User: The target is the photosystem I assembly protein Ycf3, from the Terrabacteria group: MMNADELQKEGLRLFQEGLYDEAAQRFSEALEHFAEEGREIEAGEMLNNIALIRRKQSRWPEAVASLEEARRVFVRLGDKSREAQVLGNLGSVYASMGRRDEAIPAWQTAIATFAELEDNQRQGETLLALGVALFKNGQREAGFAAYQAGIQLVENPTPMQKFTRMLLALQMRVFGVR
The starting antibody Fv is: VH: EVQLQESGPSLVKPSQTLSLTCSVTGDSLLYYRVSWIRKFPGNKLEYMGYIGHEGRTFYHPSLKSRISITRDTSKNQYYLQLNSVTTEDTATYYCASYGRGVWGAGTTVTVSS VL: DIVLTQSPATLSVTPGDSVSLSCRASQSVDKKLHWYQQKSHESPRLLIKYATELMSGIPSRFSGSGSGTDFTLSINSVETEDFGMYFCQQSYTDLLTFGGGTKLEIK

This is the structural model for those sequences.
Amino acid sequence: MMNADELQKEGLRLFQEGLYDEAAQRFSEALEHFAEEGREIEAGEMLNNIALIRRKQSRWPEAVASLEEARRVFVRLGDKSREAQVLGNLGSVYASMGRRDEAIPAWQTAIATFAELEDNQRQGETLLALGVALFKNGQREAGFAAYQAGIQLVENPTPMQKFTRMLLALQMRVFGVR
Amino acid sequence: EVQLQESGPSLVKPSQTLSLTCSVTGDSLLYYRVSWIRKFPGNKLEYMGYIGHEGRTFYHPSLKSRISITRDTSKNQYYLQLNSVTTEDTATYYCASYGRGVWGAGTTVTVSS
Amino acid sequence: DIVLTQSPATLSVTPGDSVSLSCRASQSVDKKLHWYQQKSHESPRLLIKYATELMSGIPSRFSGSGSGTDFTLSINSVETEDFGMYFCQQSYTDLLTFGGGTKLEIK
């Protein structure tokens, strides 16, 4: 019988292998054990992980329900960083559902919280998500501003993110004051 | 805050099925195990089993042949069935969520002719 | 099955006394040993989880110690509200088991 930590590790392995139903089952088992052991932070993390799987499966109502429970757990614990991470994920699920009226406020609240915590990396990543969604919504100016702000805050940019930062710098030099 | 309350008959005849309901109010226990525990005359506690997030159950080996734990998530209710009861099943029955640190008030069931 | 043996079965004390309750497991349960209080006509109340972690809202006169097979619940300066039954419970296996209990009563 696997303990909660072993179940969590197995769930992550299965998720990386694309075995989503099996991964969700392992995370659900780990969640139950973590909750009963009083490891409430880890229980909330399992709820978040289950929600990400449900999002990958386009099972939107289940993804939202799991993230809302994770949010309640982290609010109860006073864990603002994890609460904001859950809000960011909730924004992404709402965006996948086409519900921008709910996605944008969730991301904006998460961004404000990460700024307060001086968590530049997560603030930047959430700004990138917001920017992409605004571009897709036709809000080009707001989307560009959010994406540009996010790129400047991300500490370990992907090669594509690095390229985008370079293009923004060139754009400002060509079209801006110079 | 979550609250649990057991309900059902206080008197059951031998050989009948004992059926109890655990009603959950104030919050949901959807993602958590809900357990049934009983206390015999003489204060001995026995863990009977649980139902988990995806409906998986665990039963005490001595009860496995005659116990069933089920739920209705839309009603936020959990159910215990214990078949073929005898006078030895006389006890106070509790539902509980260890993950939420909450117990019901308990309901006393007497098995007698 | 993991058997939990509690001693003494009954402990008679005067308010203000300090007491220790013992729980011995038939095999190691690591720190997965929990303490409950149950007063007459009430449901069990979790006092201490994982041998030593005092639950929120429980008075600081309660403390727990031990690991492996030998565990102790201590009550420093018993108050009248503390009288009742005390149970240990292990969660090392899925088949949870309880000790037989210690009755704390007024002398």
How does it sit?

Expert: All structures and outcomes here are computed, not measured. Numbering is sequential along each chain; HC marks the antibody's heavy chain and LC its light chain.

The heavy chain dominates contact with a helical, glutamate-rich surface. HC Tyr31 lies against target Leu31, Leu47, Ser66 and Glu69, while HC Tyr32 meets target Ala35 and Glu69. HC Arg33 forms salt bridges with target Glu32 and Glu36, and HC Arg56 with target Glu29 and Glu32. HC His53 hydrogen-bonds to target Ser28.

User: What happens with HC Tyr31Gly, HC Gly52Val and LC Tyr50Ile?

Expert: The modelled interaction gets much weaker, with no reliable pose. Glycine removes the ring beside target Leu31 and Leu47, valine adds bulk near target Glu32, and isoleucine cannot make the tyrosine's hydrogen bond to the target Glu37 backbone. Any of these could contribute.

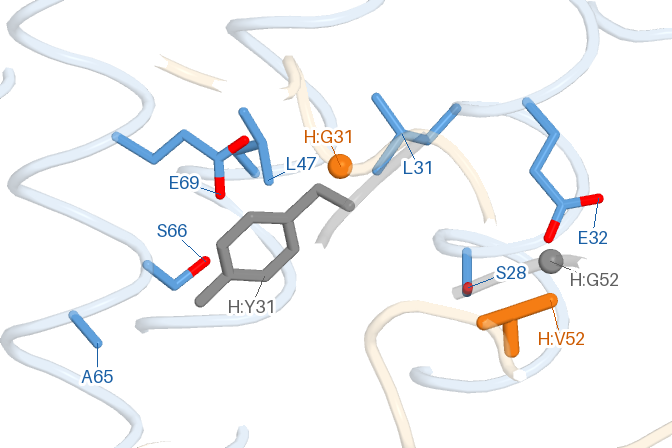
HC Tyr31Gly and Gly52Val near target Leu31, Glu32 and Leu47, with old side chains gray, new ones orange and target residues blue. Each close-up shows one of several predicted models, with close polar atoms joined by dashes; some don't hold up in repeat predictions, and the text doesn't count them.

User: And HC Asp27Leu, Tyr32Met and Gly52Met?

Expert: They are expected to hurt badly, leaving the placement uncertain. Leucine removes a negative charge near target Glu69, but the methionines replace a ring against target Ala35 and a glycine that may have little spare room.

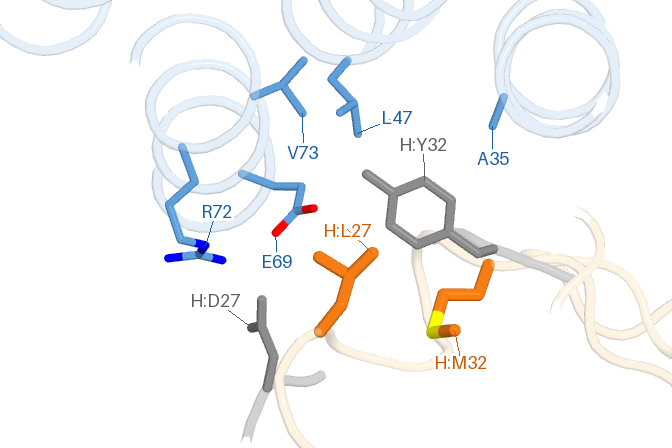
HC Tyr32Met and Asp27Leu overlaid on the reference pose, near target Ala35 and Glu69.

User: What about HC Tyr32Glu, Arg33His and Gly99Trp?

Expert: The modelled interaction weakens sharply, and no dependable pose emerges. Adding an acid near target Glu69 while removing the arginine that pairs with target Glu32 and Glu36 probably suits this negative surface poorly. The tryptophan may also crowd it.

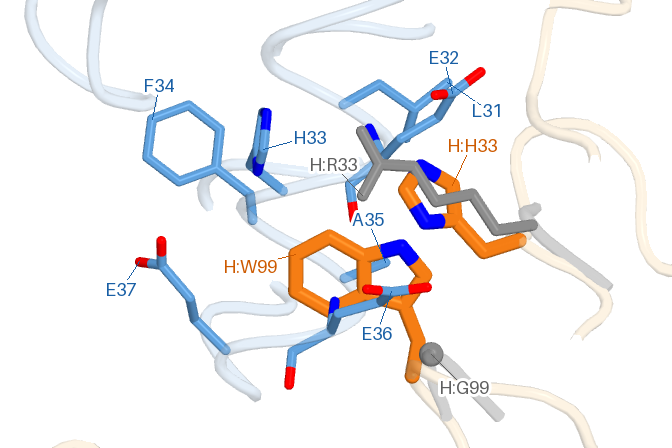
HC Arg33His and Gly99Trp overlaid on the reference pose, near target Glu32, Ala35 and Glu36.

User: How does HC Tyr98Phe fare?

Expert: It is expected to help, and this design becomes the reference. Both rings rest against target Glu36, so the hydroxyl appears dispensable, though the contacts don't explain the gain.

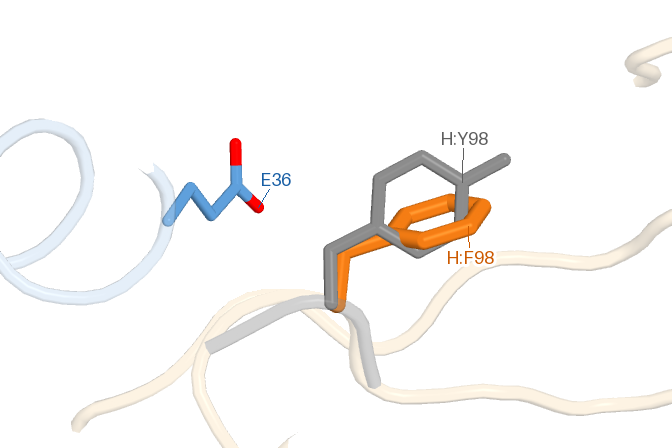
HC Tyr98Phe beside target Glu36.

User: What do HC Arg56Phe, HC Gly99Leu and LC Asp94Gly do?

Expert: The modelled interaction becomes far weaker, without a trustworthy pose. Phenylalanine cannot form the arginine's salt bridges with target Glu29 and Glu32, a plausible cause, though the other positions, which only grazed the target, may matter too.

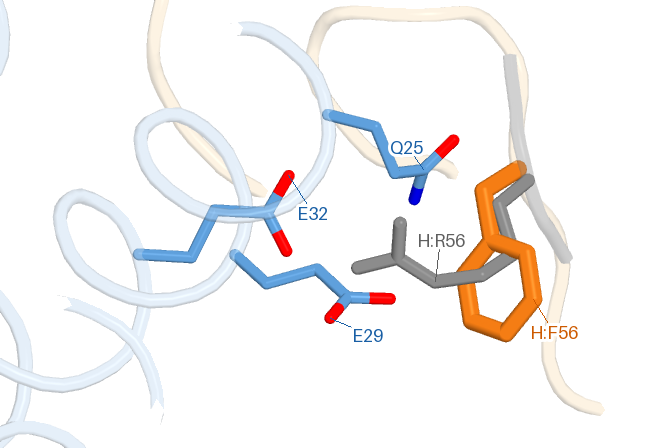
HC Arg56Phe overlaid on the reference pose, near target Glu29 and Glu32.

User: And HC Leu30Phe, HC Gly55Asp and LC Tyr50Phe?

Expert: The modelled interaction gets stronger, making this the reference. HC Phe30 reaches target Leu47 and Glu69, where leucine had no lasting contact. LC Phe50 adds target Glu36 to its contact with target Glu37, while HC Asp55 makes no steady contact.

The pose shifts: HC Tyr31 trades target Ser66 for Ala35 and Val73, HC His53 gains target Leu31, and HC Tyr32 loses its hydrogen bond to target Glu69. Better nonpolar packing may explain the gain, but no single replacement can be credited.

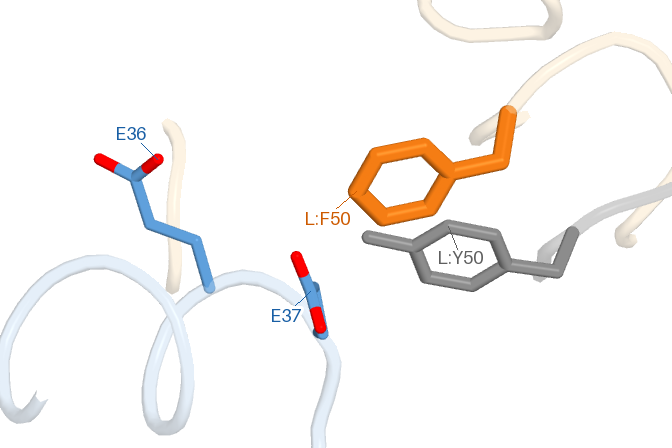
LC Tyr50Phe beside target Glu36 and Glu37.

User: What about HC Tyr32Val, HC Arg56Ser and LC Tyr92Phe?

Expert: This set is expected to hurt greatly. Valine only brushes target Ala35, and serine loses the arginine's contacts with target Ser28, Glu29 and Glu32. As the pose moves, HC Phe30 leaves target Leu47. New contacts, including LC Phe92 against target Met1, apparently cannot compensate.

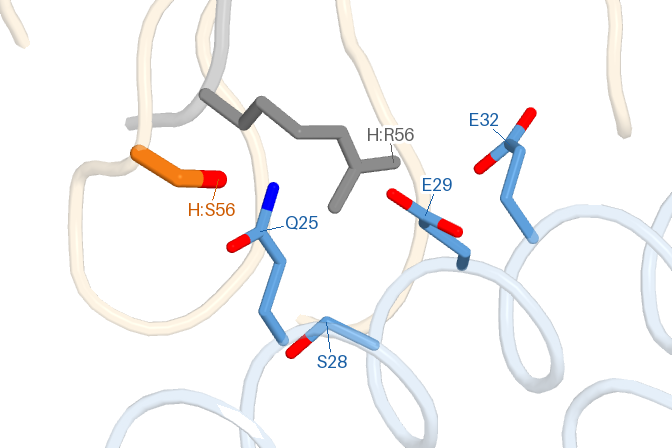
HC Arg56Ser near target Ser28, Glu29 and Glu32.

User: How about HC Phe30Gln, HC Arg56Glu and LC Asp94Val?

Expert: The modelled interaction gets weaker. Glutamine gives up the packing against target Leu47 and Glu69, and glutamate turns the salt bridge with target Glu32 into likely repulsion. LC position 94 stays off the interface. In the shifted pose, HC Tyr31 also loses target Ala35 and Val73.

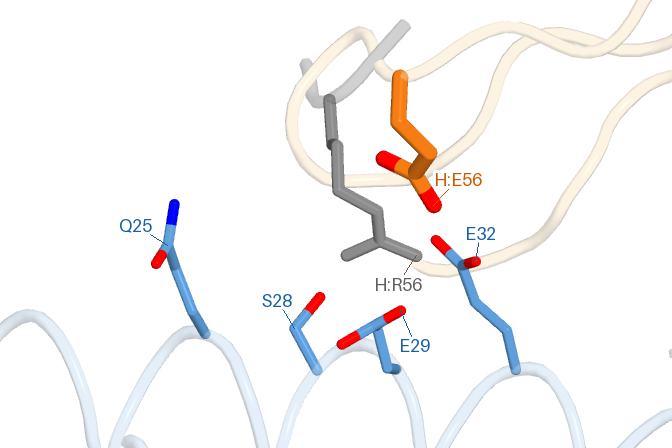
HC Arg56Glu near target Glu29 and Glu32.

User: And HC Arg33Lys, Gly52Leu and Arg56Ala?

Expert: They are expected to hurt severely, and the pose becomes unreliable. All sit near target Glu32. Lysine keeps the charge but not arginine's hydrogen-bonding geometry, alanine cannot form a salt bridge, and leucine may be too bulky.

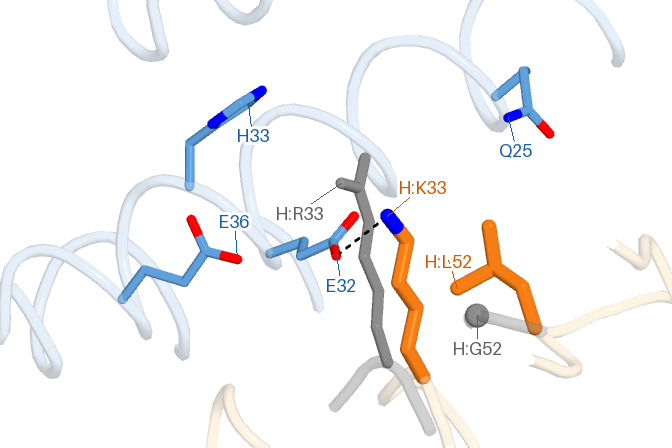
HC Arg33Lys and Gly52Leu near target Glu32 and Glu36.

User: What comes of HC Phe58Tyr, LC Glu53Thr and LC Leu96Trp?

Expert: Together they are expected to help, and they carry forward into the reference. None of these positions steadily touches the target before or after. However, HC Arg33 regains its salt bridge with target Glu36, and HC Phe98 settles against that residue again. The effect may be indirect, through loop support or reduced negative charge.

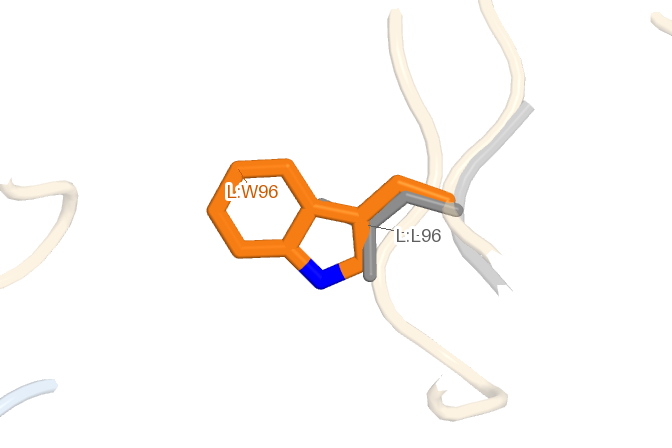
LC Leu96Trp, with no target residue near enough to show.

User: What about HC Phe30Tyr, Tyr31Leu and Gly52Pro?

Expert: The modelled interaction gets much weaker, with no credible placement. The original rings covered target Leu31, Ala35, Leu47, Ala65 and Val73. An added hydroxyl and a smaller leucine may fit that nonpolar patch less well, while proline could distort its loop.

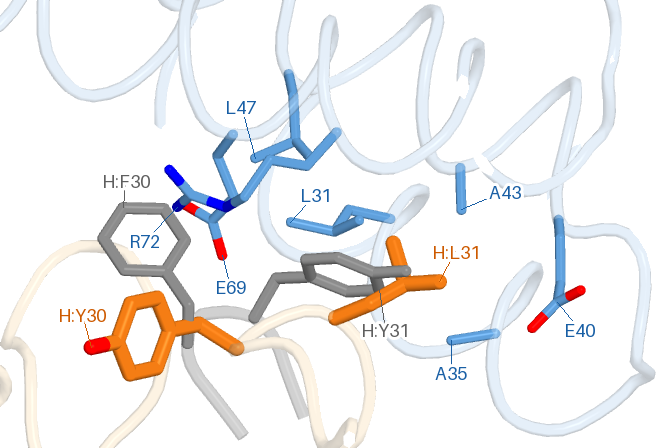
HC Tyr31Leu and Phe30Tyr near target Leu31, Ala35 and Leu47.

User: And HC Arg33Tyr, HC Glu54Tyr and LC Phe50Arg?

Expert: These are expected to hurt considerably, leaving the pose unresolved. The tyrosines cannot keep the salt bridges to target Glu36 and Arg54, respectively. The new arginine brings positive charge but removes the ring against target Glu36 and Glu37.

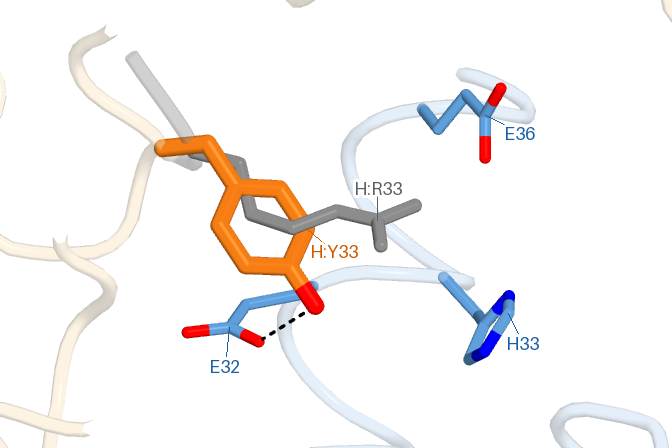
HC Arg33Tyr near target Glu32, His33 and Glu36.

User: What does HC Tyr32Ser do alone?

Expert: It weakens the modelled interaction. Tyrosine leans on target Ala35, whereas serine makes no lasting contact, suggesting that the ring's reach matters.

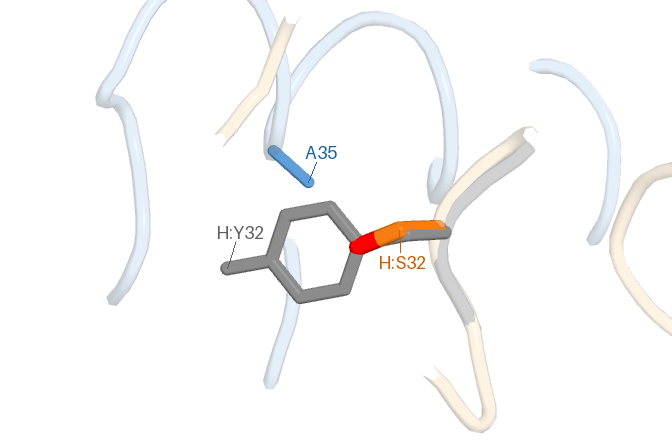
HC Tyr32Ser beside target Ala35.

User: And HC His53Arg?

Expert: It is expected to hurt a great deal. Arginine gains a salt bridge with target Glu69, keeping the target Leu31 contact and the backbone hydrogen bond with target Glu32. But the hydrogen bond to target Ser28 and packing against target Glu32 and Ile50 disappear, and HC Phe30 loses target Leu47 and Glu69. Histidine's compact fit seems worth more than added charge.

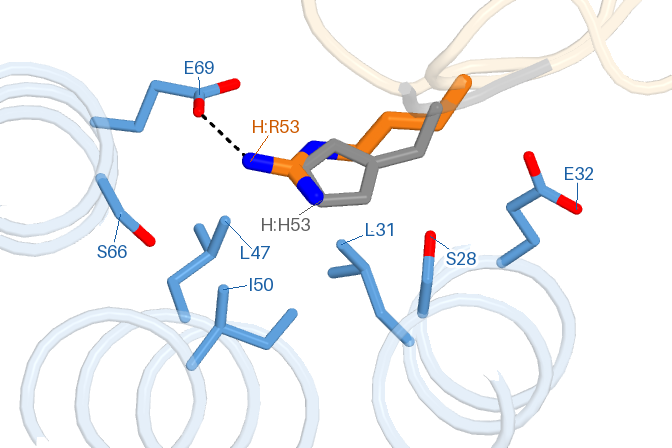
HC His53Arg among target Ser28, Glu32, Ile50 and Glu69.

User: How do HC Arg56Ser, HC Gly99Asn and LC Phe50Leu fare?

Expert: The modelled interaction weakens. Serine loses the salt bridge with target Glu32, leucine only skims target Glu37, and HC Phe30 leaves target Leu47 and Glu69. Asparagine packs against target Ala35 and Glu36, and HC Tyr31 and Tyr32 recover their starting hydrogen bonds, but that seems insufficient.

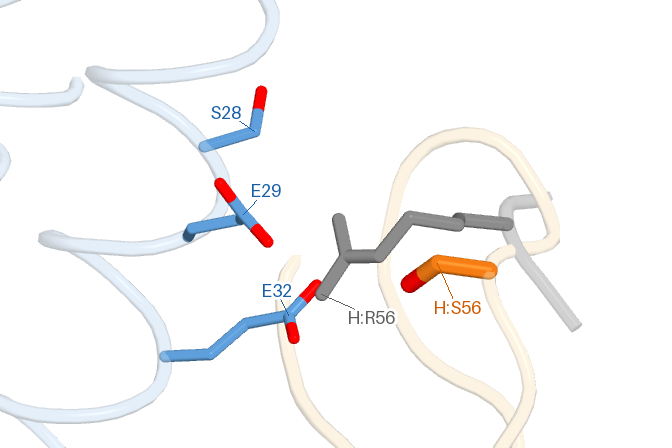
HC Arg56Ser near target Ser28, Glu29 and Glu32.

User: What about HC Glu54Gln?

Expert: The modelled interaction is essentially unchanged, and the reference stays. A salt bridge with target Arg54 gives way to packing against target Ser28, so that charge pair appears optional.

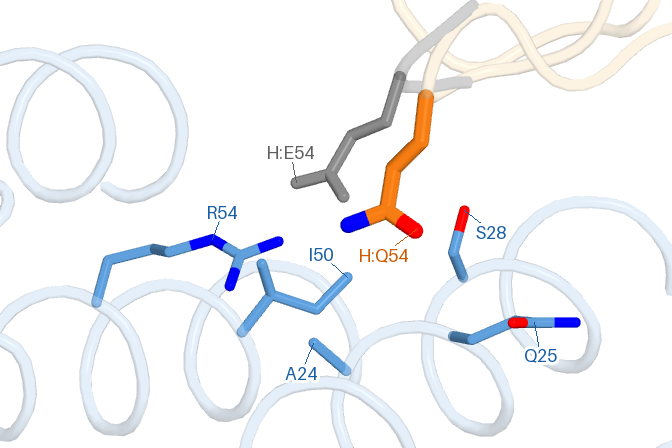
HC Glu54Gln near target Ser28 and Arg54.

User: And HC Phe30Arg, Tyr31Gln and Arg56Tyr?

Expert: They are expected to hurt heavily, and no convincing pose remains. Polar side chains replace the rings around target Leu47, and tyrosine cannot keep the salt bridge with target Glu32. Both losses probably contribute.

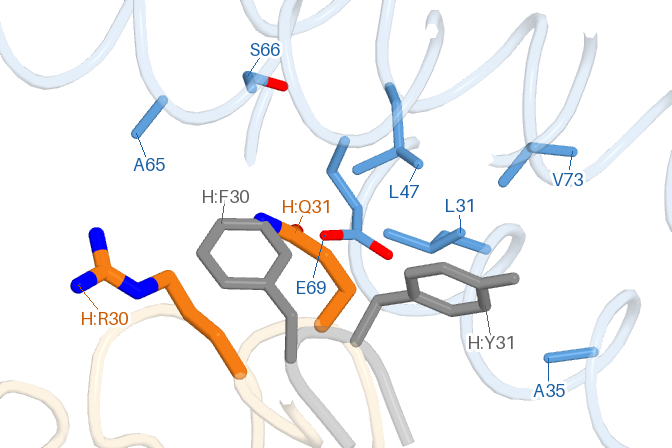
HC Tyr31Gln and Phe30Arg overlaid on the reference pose, near target Leu31, Leu47 and Glu69.

User: Which design is best overall?

Expert: The one combining HC Leu30Phe, Gly55Asp, Phe58Tyr and Tyr98Phe with LC Tyr50Phe, Glu53Thr and Leu96Trp. Its modelled interaction is far stronger than the starting design's, and its interface is confidently predicted.

Its sequence is: VH: EVQLQESGPSLVKPSQTLSLTCSVTGDSLFYYRVSWIRKFPGNKLEYMGYIGHEDRTYYHPSLKSRISITRDTSKNQYYLQLNSVTTEDTATYYCASFGRGVWGAGTTVTVSS VL: DIVLTQSPATLSVTPGDSVSLSCRASQSVDKKLHWYQQKSHESPRLLIKFATTLMSGIPSRFSGSGSGTDFTLSINSVETEDFGMYFCQQSYTDLWTFGGGTKLEIK

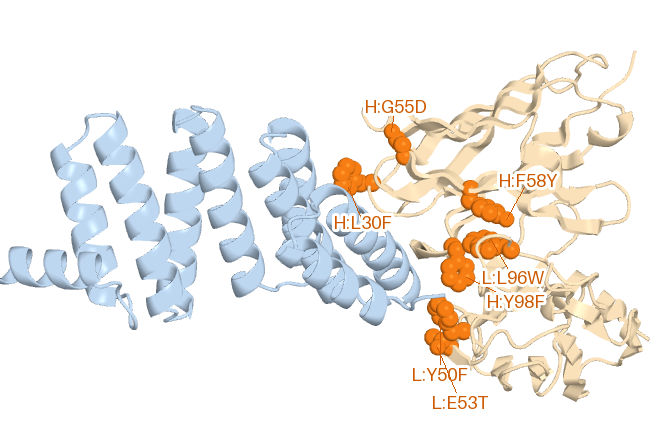
The whole final complex, with the target pale blue, the binder pale orange and side chains that differ from the start as orange spheres.

User: What does this target want from a binder?

Expert: The predictions favor aromatic rings over its nonpolar patch and arginines toward its glutamates. HC Phe30 and Tyr31 cover the area around target Leu47, HC Tyr32 reaches target Ala35, and compact HC His53 fits among target Ser28, Leu31 and Ile50. HC Arg33 and Arg56 pair with target Glu36 and Glu32, respectively, while HC Phe98 and LC Phe50 rest against target Glu36. HC position 54 accepts glutamate or glutamine.

The clearest things to avoid, from single replacements, are serine at HC position 32 and arginine at HC position 53. The predictions also disfavor losing either arginine, shrinking the contacting rings or enlarging HC Gly52 and Gly99, though that evidence comes from combined replacements.